Biochemist: The target is the thiol:disulfide interchange protein DsbA from a Gammaproteobacteria bacterium: MFWYYCPHCFNVEPLVEGWLKKLPESATFIRQPAVFSDRWVNGAIYYYVLEQLGEVDRLHGALFDAIHLYKTPFIDNEDFINWLVNNGVDKVKASNAFKSFSVRIKVNKSKLNTVKYKTSGVPTFVVNGKYWVDTKHAGGEKRLFKVLDYLIQKESQ

The starting minibinder is: RLELRLDAEVVRREGATVYPVRRGDVDIQIFVYEEEDRAFVVAILKFSSGRYERYPAWIPVSEIERVRTAEELVELVKRYA

The predicted pose of the binder on its target:
């Protein structure tokens, strides 16, 4: 679980990218945006727009960079659409993704899942719906991925 | 510990070595996350137009150590990305 405006999520994102390149084929990684209140909703919208466009792999990390390194404000939906267009996404496709029923359903599902998981914050990793792991519980970011590798191995037995 | 000799300032952030470089209308940020014989490198180029280029890759430390400029490191990461 993550939020694009979370500094911890931003700092962890490159480590997730490197870790995913080593992830066993037997494991599936699913991103879930968190919505703890109304101010988190745009983060979930942006993620599911990227997913609808097939741009998660290319632009998910770049969106974190835009927010935290370059302080891009994203005041309204047109600001995000223009960012997508500047990054090679067709304007009509970007606009349609914002209007799509599928994105709206997934954003509403994220609101429900955020309540269901009852985590203390983000980023949080969930293994097989059984183990909740974050940086504090693991004792650091390097140990976080060692704990995840152990739990994935354990659950694959 | 990997130590690069680049024509750039070195900054440490949240477990990464960061090489911020400015070249005309391009802002370059290079994040390096070391492991034993490899490093995960993320090169981020932001153009004044607002366009981004982002290259994440695992690169052997032996290849990284031969690099002398930020531009050379960006080209190396592009080959591995």
């Amino acid at each position: 679980m993550f939020w694009y405006y979370c500094p911890h999520c931003f700092n962890v994102e490159p480590l997730v990218e490197g870790w995913l390149k080593k992830l066993p084929e037997s494991a599936t990684f699913i991103r879930q945006p968190a919505v703890f209140s109304d101010r988190w909703v745009n983060g979930a919208i942006y993620y599911y727009v990227l997913e609808q466009l097939g741009e998660v792999d290319r632009l998910h990390g770049a969106l974190f960079d835009a927010i935290h390194l370059y302080k891009t404000p994203f005041i309204d939906n047109e600001d995000f659409i223009n960012w997508l267009v500047n990054n090679g996404v067709d304007k009509v496709k970007a606009s349609n993704a914002f209007k799509s029923f599928s994105v709206r359903i997934k954003v509403n599902k994220s609101k429900l899942n955020t309540v269901k998981y009852k985590t203390s914050g983000v980023p949080t990793f969930v293994v097989n719906g059984k183990y909740w792991v974050d940086t504090k519980h693991a004792g650091g970011e390097k140990r976080l991925f060692k704990v995840l590798d152990y739990l994935i191995q354990k659950e694959s037995q | 510990r990997l130590e690069l000799r680049l024509d750039a300032e070195v900054v440490r952030r949240e477990g990464a070595t960061v090489y911020p470089v400015r070249r005309g209308d391009v802002d370059i940020q290079i994040f390096v996350y070391e492991e034993e014989d490899r490093a995960f490198v993320v090169a981020i180029l932001k153009f004044s137009s607002g366009r981004y280029e982002r290259y994440p890759a695992w690169i052997p430390v032996s290849e990284i150590e031969r690099v002398r400029t930020a531009e050379e490191l960006v080209e190396l990461v592009k080959r591995y990305a």

Structural biologist: Every structure and outcome here is a model's prediction, with nothing measured by experiment.

Biochemist: How does the binder fare with Asp27→Trp, Tyr52→Asn and Arg54→Gln?

Structural biologist: It ranks far lower than the starting design, which remains our template, the best so far. No reliable pose emerges. In the template, strand residue Arg54 forms salt bridges with the target's Glu17 and Asp65, which neutral glutamine cannot do. Asp27 and Tyr52 both touch the target's Tyr70, so blame may be shared.

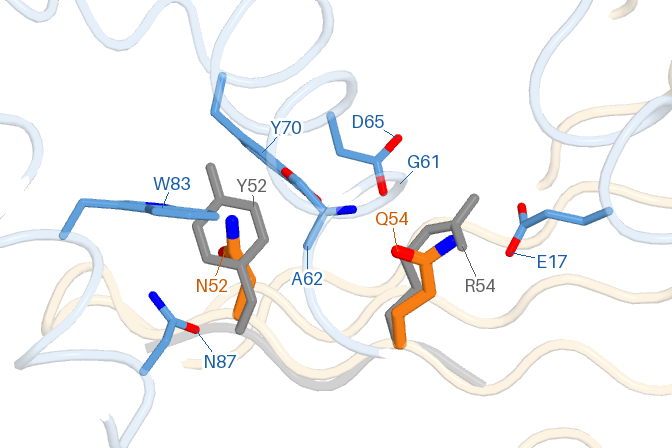
Arg54→Gln and Tyr52→Asn overlaid on the template's pose, with old side chains gray, new ones orange and target residues, including Glu17, Asp65 and Tyr70, blue. In every panel, a dashed line is a polar contact in that particular model; the text follows the consensus of the predictions, so the two can differ.

Biochemist: What about Phe40→Tyr, Arg54→Tyr and Pro56→Tyr?

Structural biologist: They are computed to be strongly unfavorable, with no trustworthy placement. The template's Phe40 lies on a target helix, against Pro14, Glu17, Gly18 and Lys21. Added bulk there or at nearby binder position 56 may crowd the helix, and position 54 loses its charge.

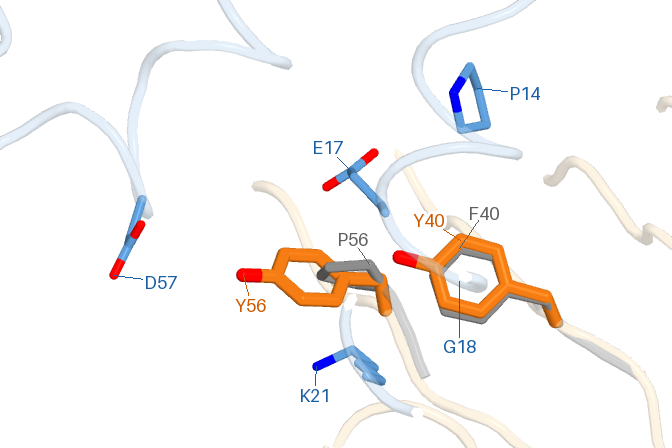
Phe40→Tyr and Pro56→Tyr overlaid on the template's pose, near the target's Pro14, Glu17 and Lys21.

Biochemist: And Phe40→Leu, Lys46→Ile and Arg54→His?

Structural biologist: This design ranks much lower, and its pose is uncertain. The binder's Lys46 normally rests on the target's Tyr70, which isoleucine may not reach. Histidine, short and mostly neutral, is probably a poor stand-in for arginine.

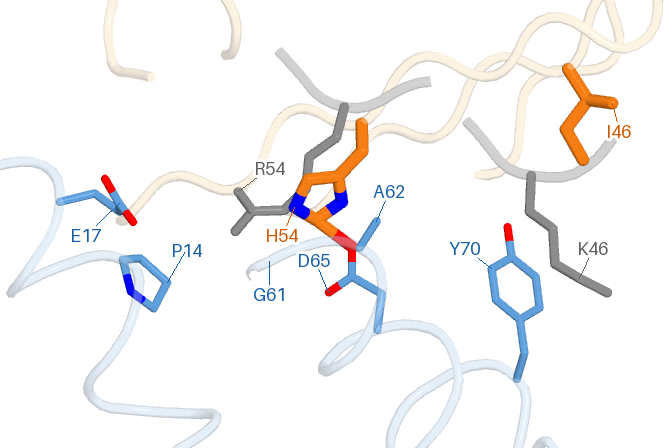
Arg54→His and Lys46→Ile with the target's Glu17, Asp65 and Tyr70.

Biochemist: What do Phe31→Leu, Ile44→Leu and Lys46→Val do?

Structural biologist: They are expected to hurt. In the template, these strand positions meet the target's Leu69, Asp65 and Tyr70, respectively. Reshaping them together may spoil the fit along that helix, though the new contacts are too uncertain to tell.

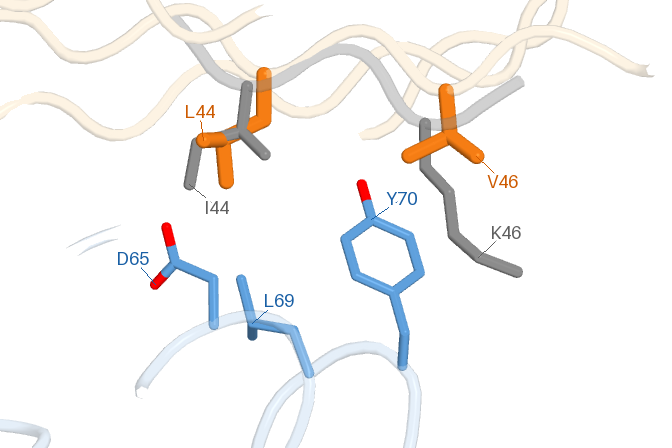
Ile44→Leu and Lys46→Val beside the target's Asp65, Leu69 and Tyr70.

Biochemist: How about Glu14→Lys, Phe40→Arg and Tyr52→His?

Structural biologist: The set is computed to be very unfavorable and yields no dependable pose. Lysine could relieve repulsion between the binder's loop residue Glu14 and the target's Glu141. However, Arg40 would bring positive charge near the target's Lys21, and His52 offers less packing surface than tyrosine.

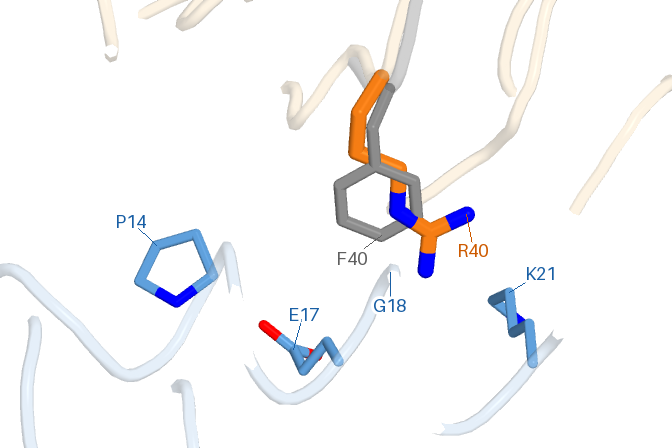
Phe40→Arg overlaid on the template's pose, by the target's Pro14, Glu17, Gly18 and Lys21.

Biochemist: Suppose we take Phe40→Val, Arg51→Ile and Pro56→Ile.

Structural biologist: That ranks far lower, without a settled pose. The template's Arg51 and Pro56 only graze the target, so I suspect position 40, where valine would cover less of the helix than a flat ring does.

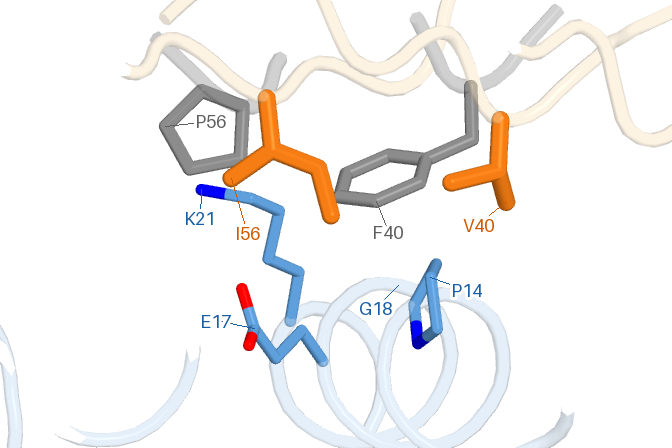
Phe40→Val and Pro56→Ile near the target's Pro14, Gly18 and Lys21.

Biochemist: What comes of Asp27→Glu, Arg38→Pro and Lys46→Arg?

Structural biologist: The combination is computed to be unfavorable, and its placement is unclear. The swaps at binder positions 27 and 46 keep their charges beside the target's Tyr70. Losing Arg38 removes a charge close to the target's like-charged Lys22, but proline lacks a backbone NH and may disrupt the strand.

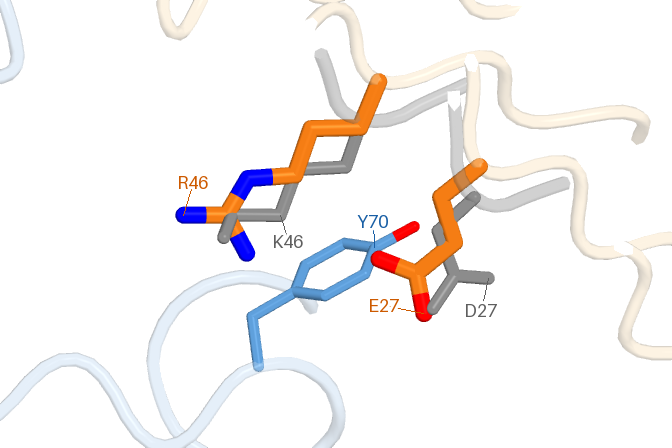
Lys46→Arg and Asp27→Glu around the target's Tyr70.

Biochemist: And Tyr33→Lys, Phe40→Trp and Arg54→Phe?

Structural biologist: These are expected to hurt badly, and no convincing complex forms. The template's Tyr33 covers the target's Pro14 and Leu15, a nonpolar patch likely to suit a ring better than lysine. Trp40 may be too bulky, and Phe54 cannot form salt bridges.

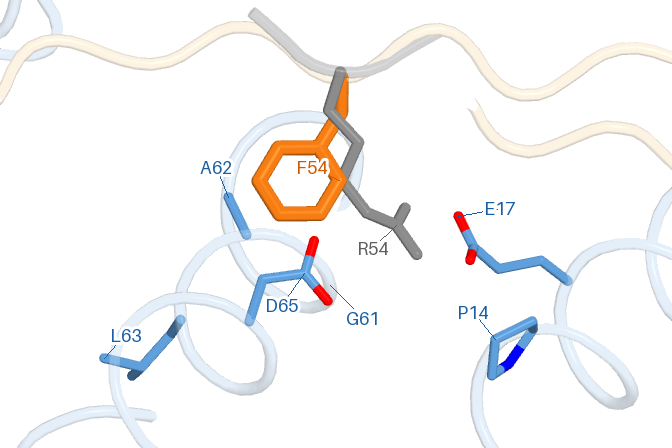
Arg54→Phe overlaid on the template's pose, near the target's Glu17, Ala62 and Asp65.

Biochemist: Where do Arg38→Ile, Phe40→Gln and Ile44→Thr land?

Structural biologist: They rank far below the template, with the pose unresolved. Binder positions 40 and 44 both trade hydrophobic packing groups for polar ones, which may outweigh any relief from repulsion at the target's Lys22.

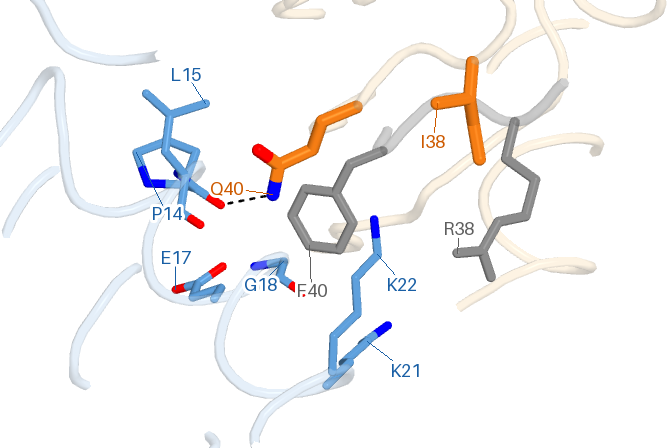
Phe40→Gln and Arg38→Ile with the target's Pro14, Gly18, Lys21 and Lys22.

Biochemist: What happens with Tyr33→Trp, Lys46→Arg and Arg54→Gly?

Structural biologist: The result is computed to be highly unfavorable, with no reliable pose. Glycine leaves nothing to pair with the target's Glu17 and Asp65 or to rest on its Gly61 and Ala62, and it can loosen a strand. The two larger replacements could also contribute.

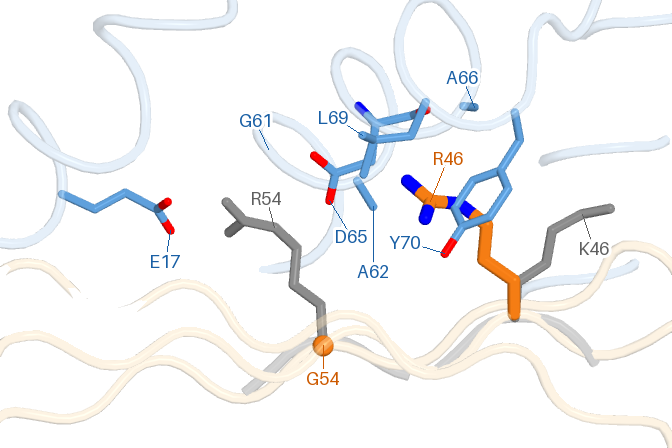
Arg54→Gly and Lys46→Arg overlaid on the template's pose, by the target's Glu17, Asp65 and Tyr70.

Biochemist: How do Glu14→Asp, Gly50→Asp and Pro56→Lys fare?

Structural biologist: They rank much lower, and the model cannot place the binder confidently. The old contacts explain little: the binder's Glu14 touches the target's Asn11, while Gly50 and Pro56 merely brush the surface. Perhaps the fold needs glycine's flexibility at position 50.

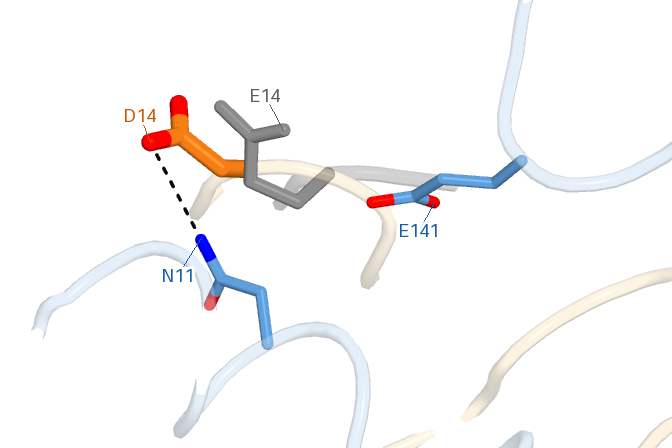
Glu14→Asp beside the target's Asn11 and Glu141.

Biochemist: What of Glu14→Ala, Glu35→Lys and Phe40→Leu?

Structural biologist: Together they are expected to hurt. The pose is doubtful, but the template's Glu35 forms a salt bridge with the target's Lys22, and reversing its charge could turn attraction into repulsion. Leu40 also gives up the flat ring.

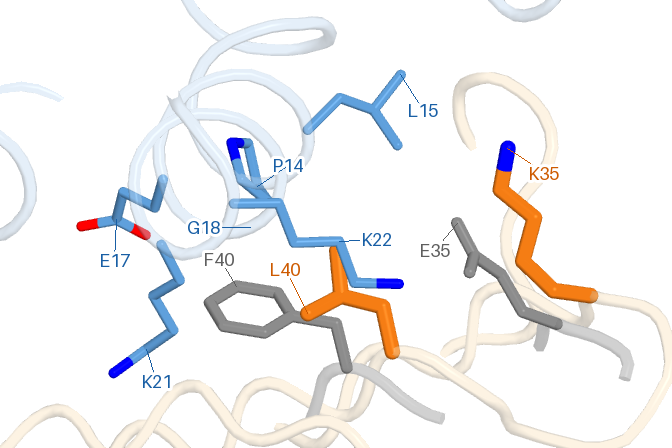
Phe40→Leu and Glu35→Lys near the target's Pro14, Lys21 and Lys22.

Biochemist: And Glu14→Tyr, Tyr33→Glu and Trp58→Tyr?

Structural biologist: This one ranks lower, with no firm pose. The template's Trp58, on a strand, hydrogen-bonds to the backbone of the target's Gly18 and leans on its Lys21 and Lys22. Tyrosine may not reproduce that geometry, and Glu33 would put charge on a nonpolar patch.

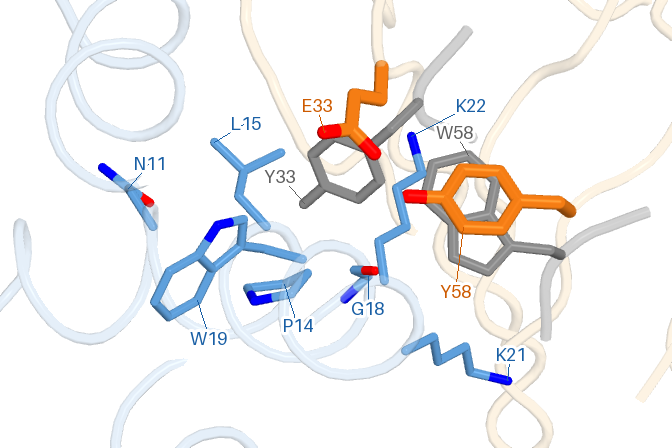
Trp58→Tyr and Tyr33→Glu with the target's Pro14, Leu15, Gly18 and Lys22.

Biochemist: What follows from Tyr33→His, Phe40→Ile and Val42→Ala?

Structural biologist: They are expected to hurt considerably, and placement is unreliable. The original side chains all lie at the target's Pro14, Val42 only marginally. Shrinking them together probably leaves that area poorly covered.

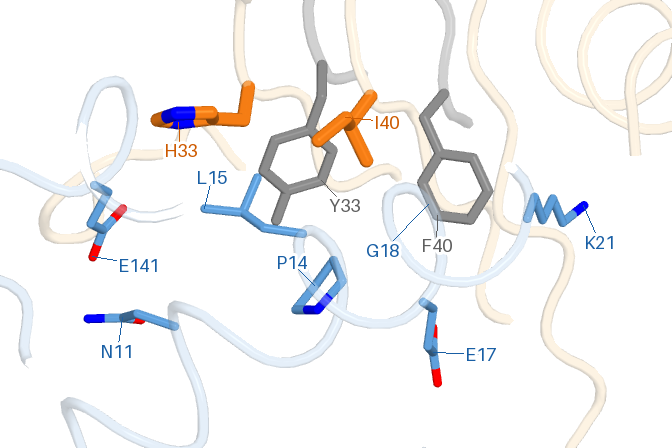
Phe40→Ile and Tyr33→His around the target's Pro14, Leu15 and Gly18.

Biochemist: How about Ile44→Ala, Tyr52→Gln and Pro56→Ser?

Structural biologist: This design is computed to be strongly favorable and becomes the template. Tyr52 lay against the target's Asp65, Ala66 and Tyr70. Gln52 keeps the Tyr70 contact and the backbone hydrogen bond with Asn87, packs against Trp83, and adds hydrogen bonds to Trp83 and the backbone of Ala62. Its amide can both donate and accept, with more reach than asparagine.

Ser56 hydrogen-bonds to the target's Glu17, which proline only grazed. Ala44 gives up close packing on the target's Asp65, perhaps making room, and the binder's Asp27 leaves Tyr70. The new hydrogen bonds plausibly explain the gain, but no swap can take sole credit.

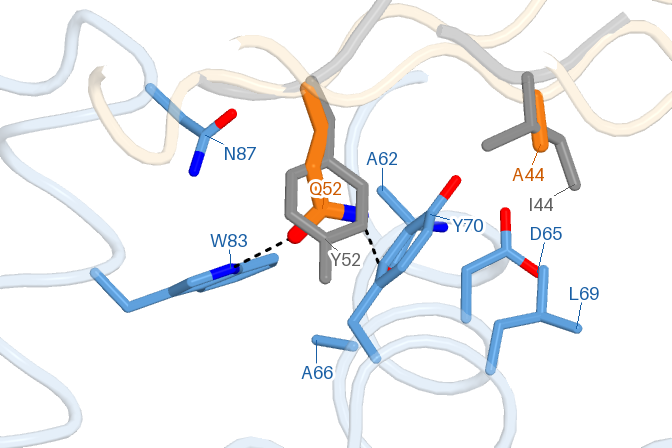
Tyr52→Gln and Ile44→Ala among the target's Ala62, Asp65, Tyr70, Trp83 and Asn87.

Biochemist: On that template, what do Arg1→Met, Pro20→Lys and Gln29→Lys do?

Structural biologist: They rank higher and are carried forward into a new template. The contacts don't show why. Binder positions 1 and 20 make no lasting target contact before or after, Lys29 rests on the target's Leu69 as glutamine did, and the binder's Glu35 loses its salt bridge with Lys22. Removing proline from a strand may steady the fold.

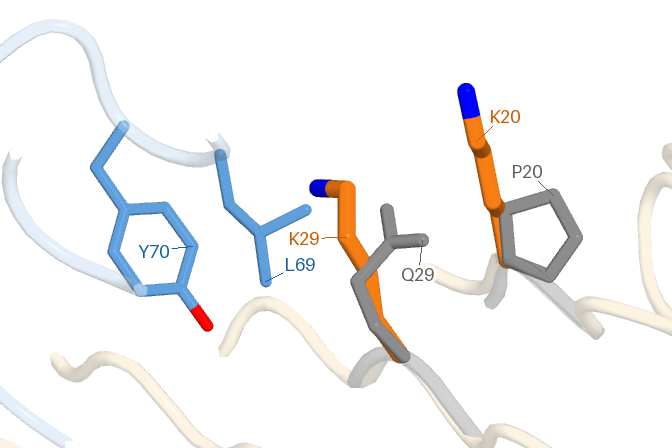
Gln29→Lys and Pro20→Lys, with the target's Leu69 and Tyr70.

Biochemist: And Val32→Ile, Lys46→Phe and Ser56→Lys?

Structural biologist: These are computed to be unfavorable, so the template stands. Lys56 replaces serine's hydrogen bond with salt bridges to the target's Glu17 and Asp57. Phe46 still meets the target's Tyr70, and position 32 still has no steady contact. The binder's Arg13 gains contacts with the target's Asn11 and Glu141, but its Phe31 comes off Leu69 and its Tyr33 off Pro14. The lost packing may cost more than the charge pairs supply.

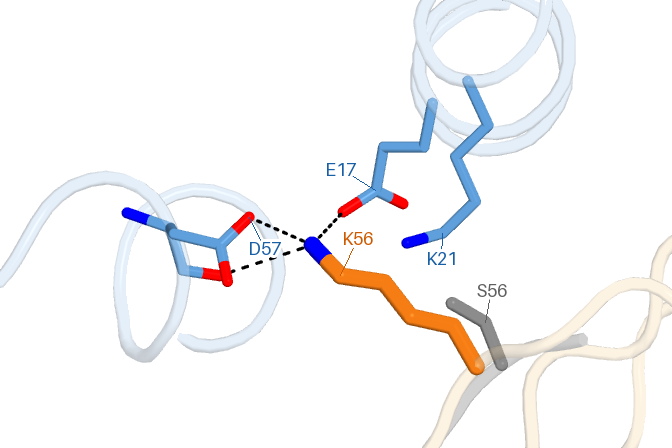
Ser56→Lys near the target's Glu17, Lys21 and Asp57.

Biochemist: Which design is best overall?

Structural biologist: The one carrying Arg1→Met, Pro20→Lys, Gln29→Lys, Ile44→Ala, Tyr52→Gln and Pro56→Ser. It ranks far higher than the start, with a confidently predicted interface. Its sequence is: MLELRLDAEVVRREGATVYKVRRGDVDIKIFVYEEEDRAFVVAALKFSSGRQERYSAWIPVSEIERVRTAEELVELVKRYA

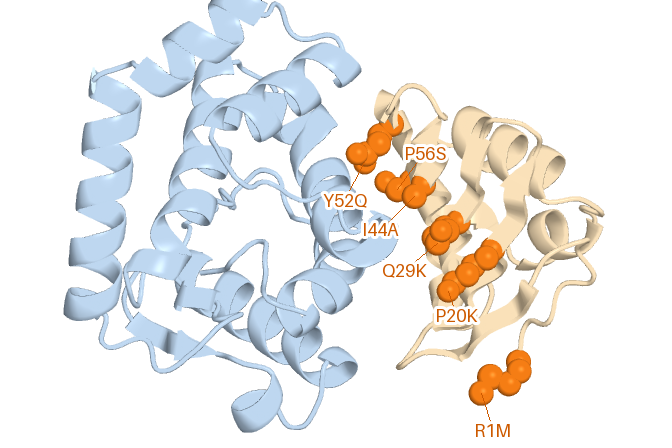
The whole final complex, target pale blue and binder pale orange, with side chains that differ from the start as orange spheres.

Biochemist: So what does this target want from a binder?

Structural biologist: The predictions favor a sheet laid across its helices. Aromatic side chains at binder positions 33, 40 and 58 cover the target's stretch from Pro14 to Lys22, while Phe31, Lys29 and Lys46 rest on its Leu69 and Tyr70. The polar contacts call for a long, positive side chain at 54 for the target's Glu17 and Asp65, an amide at 52 for Ala62 and Trp83, and a small hydroxyl at 56 for Glu17, accompanied by alanine at 44.

Every design replacing the binder's Phe40, Arg54 or Tyr33 ranks lower, though always alongside other swaps. The predictions argue against disturbing those residues, and against gaining salt bridges at the expense of aromatic packing.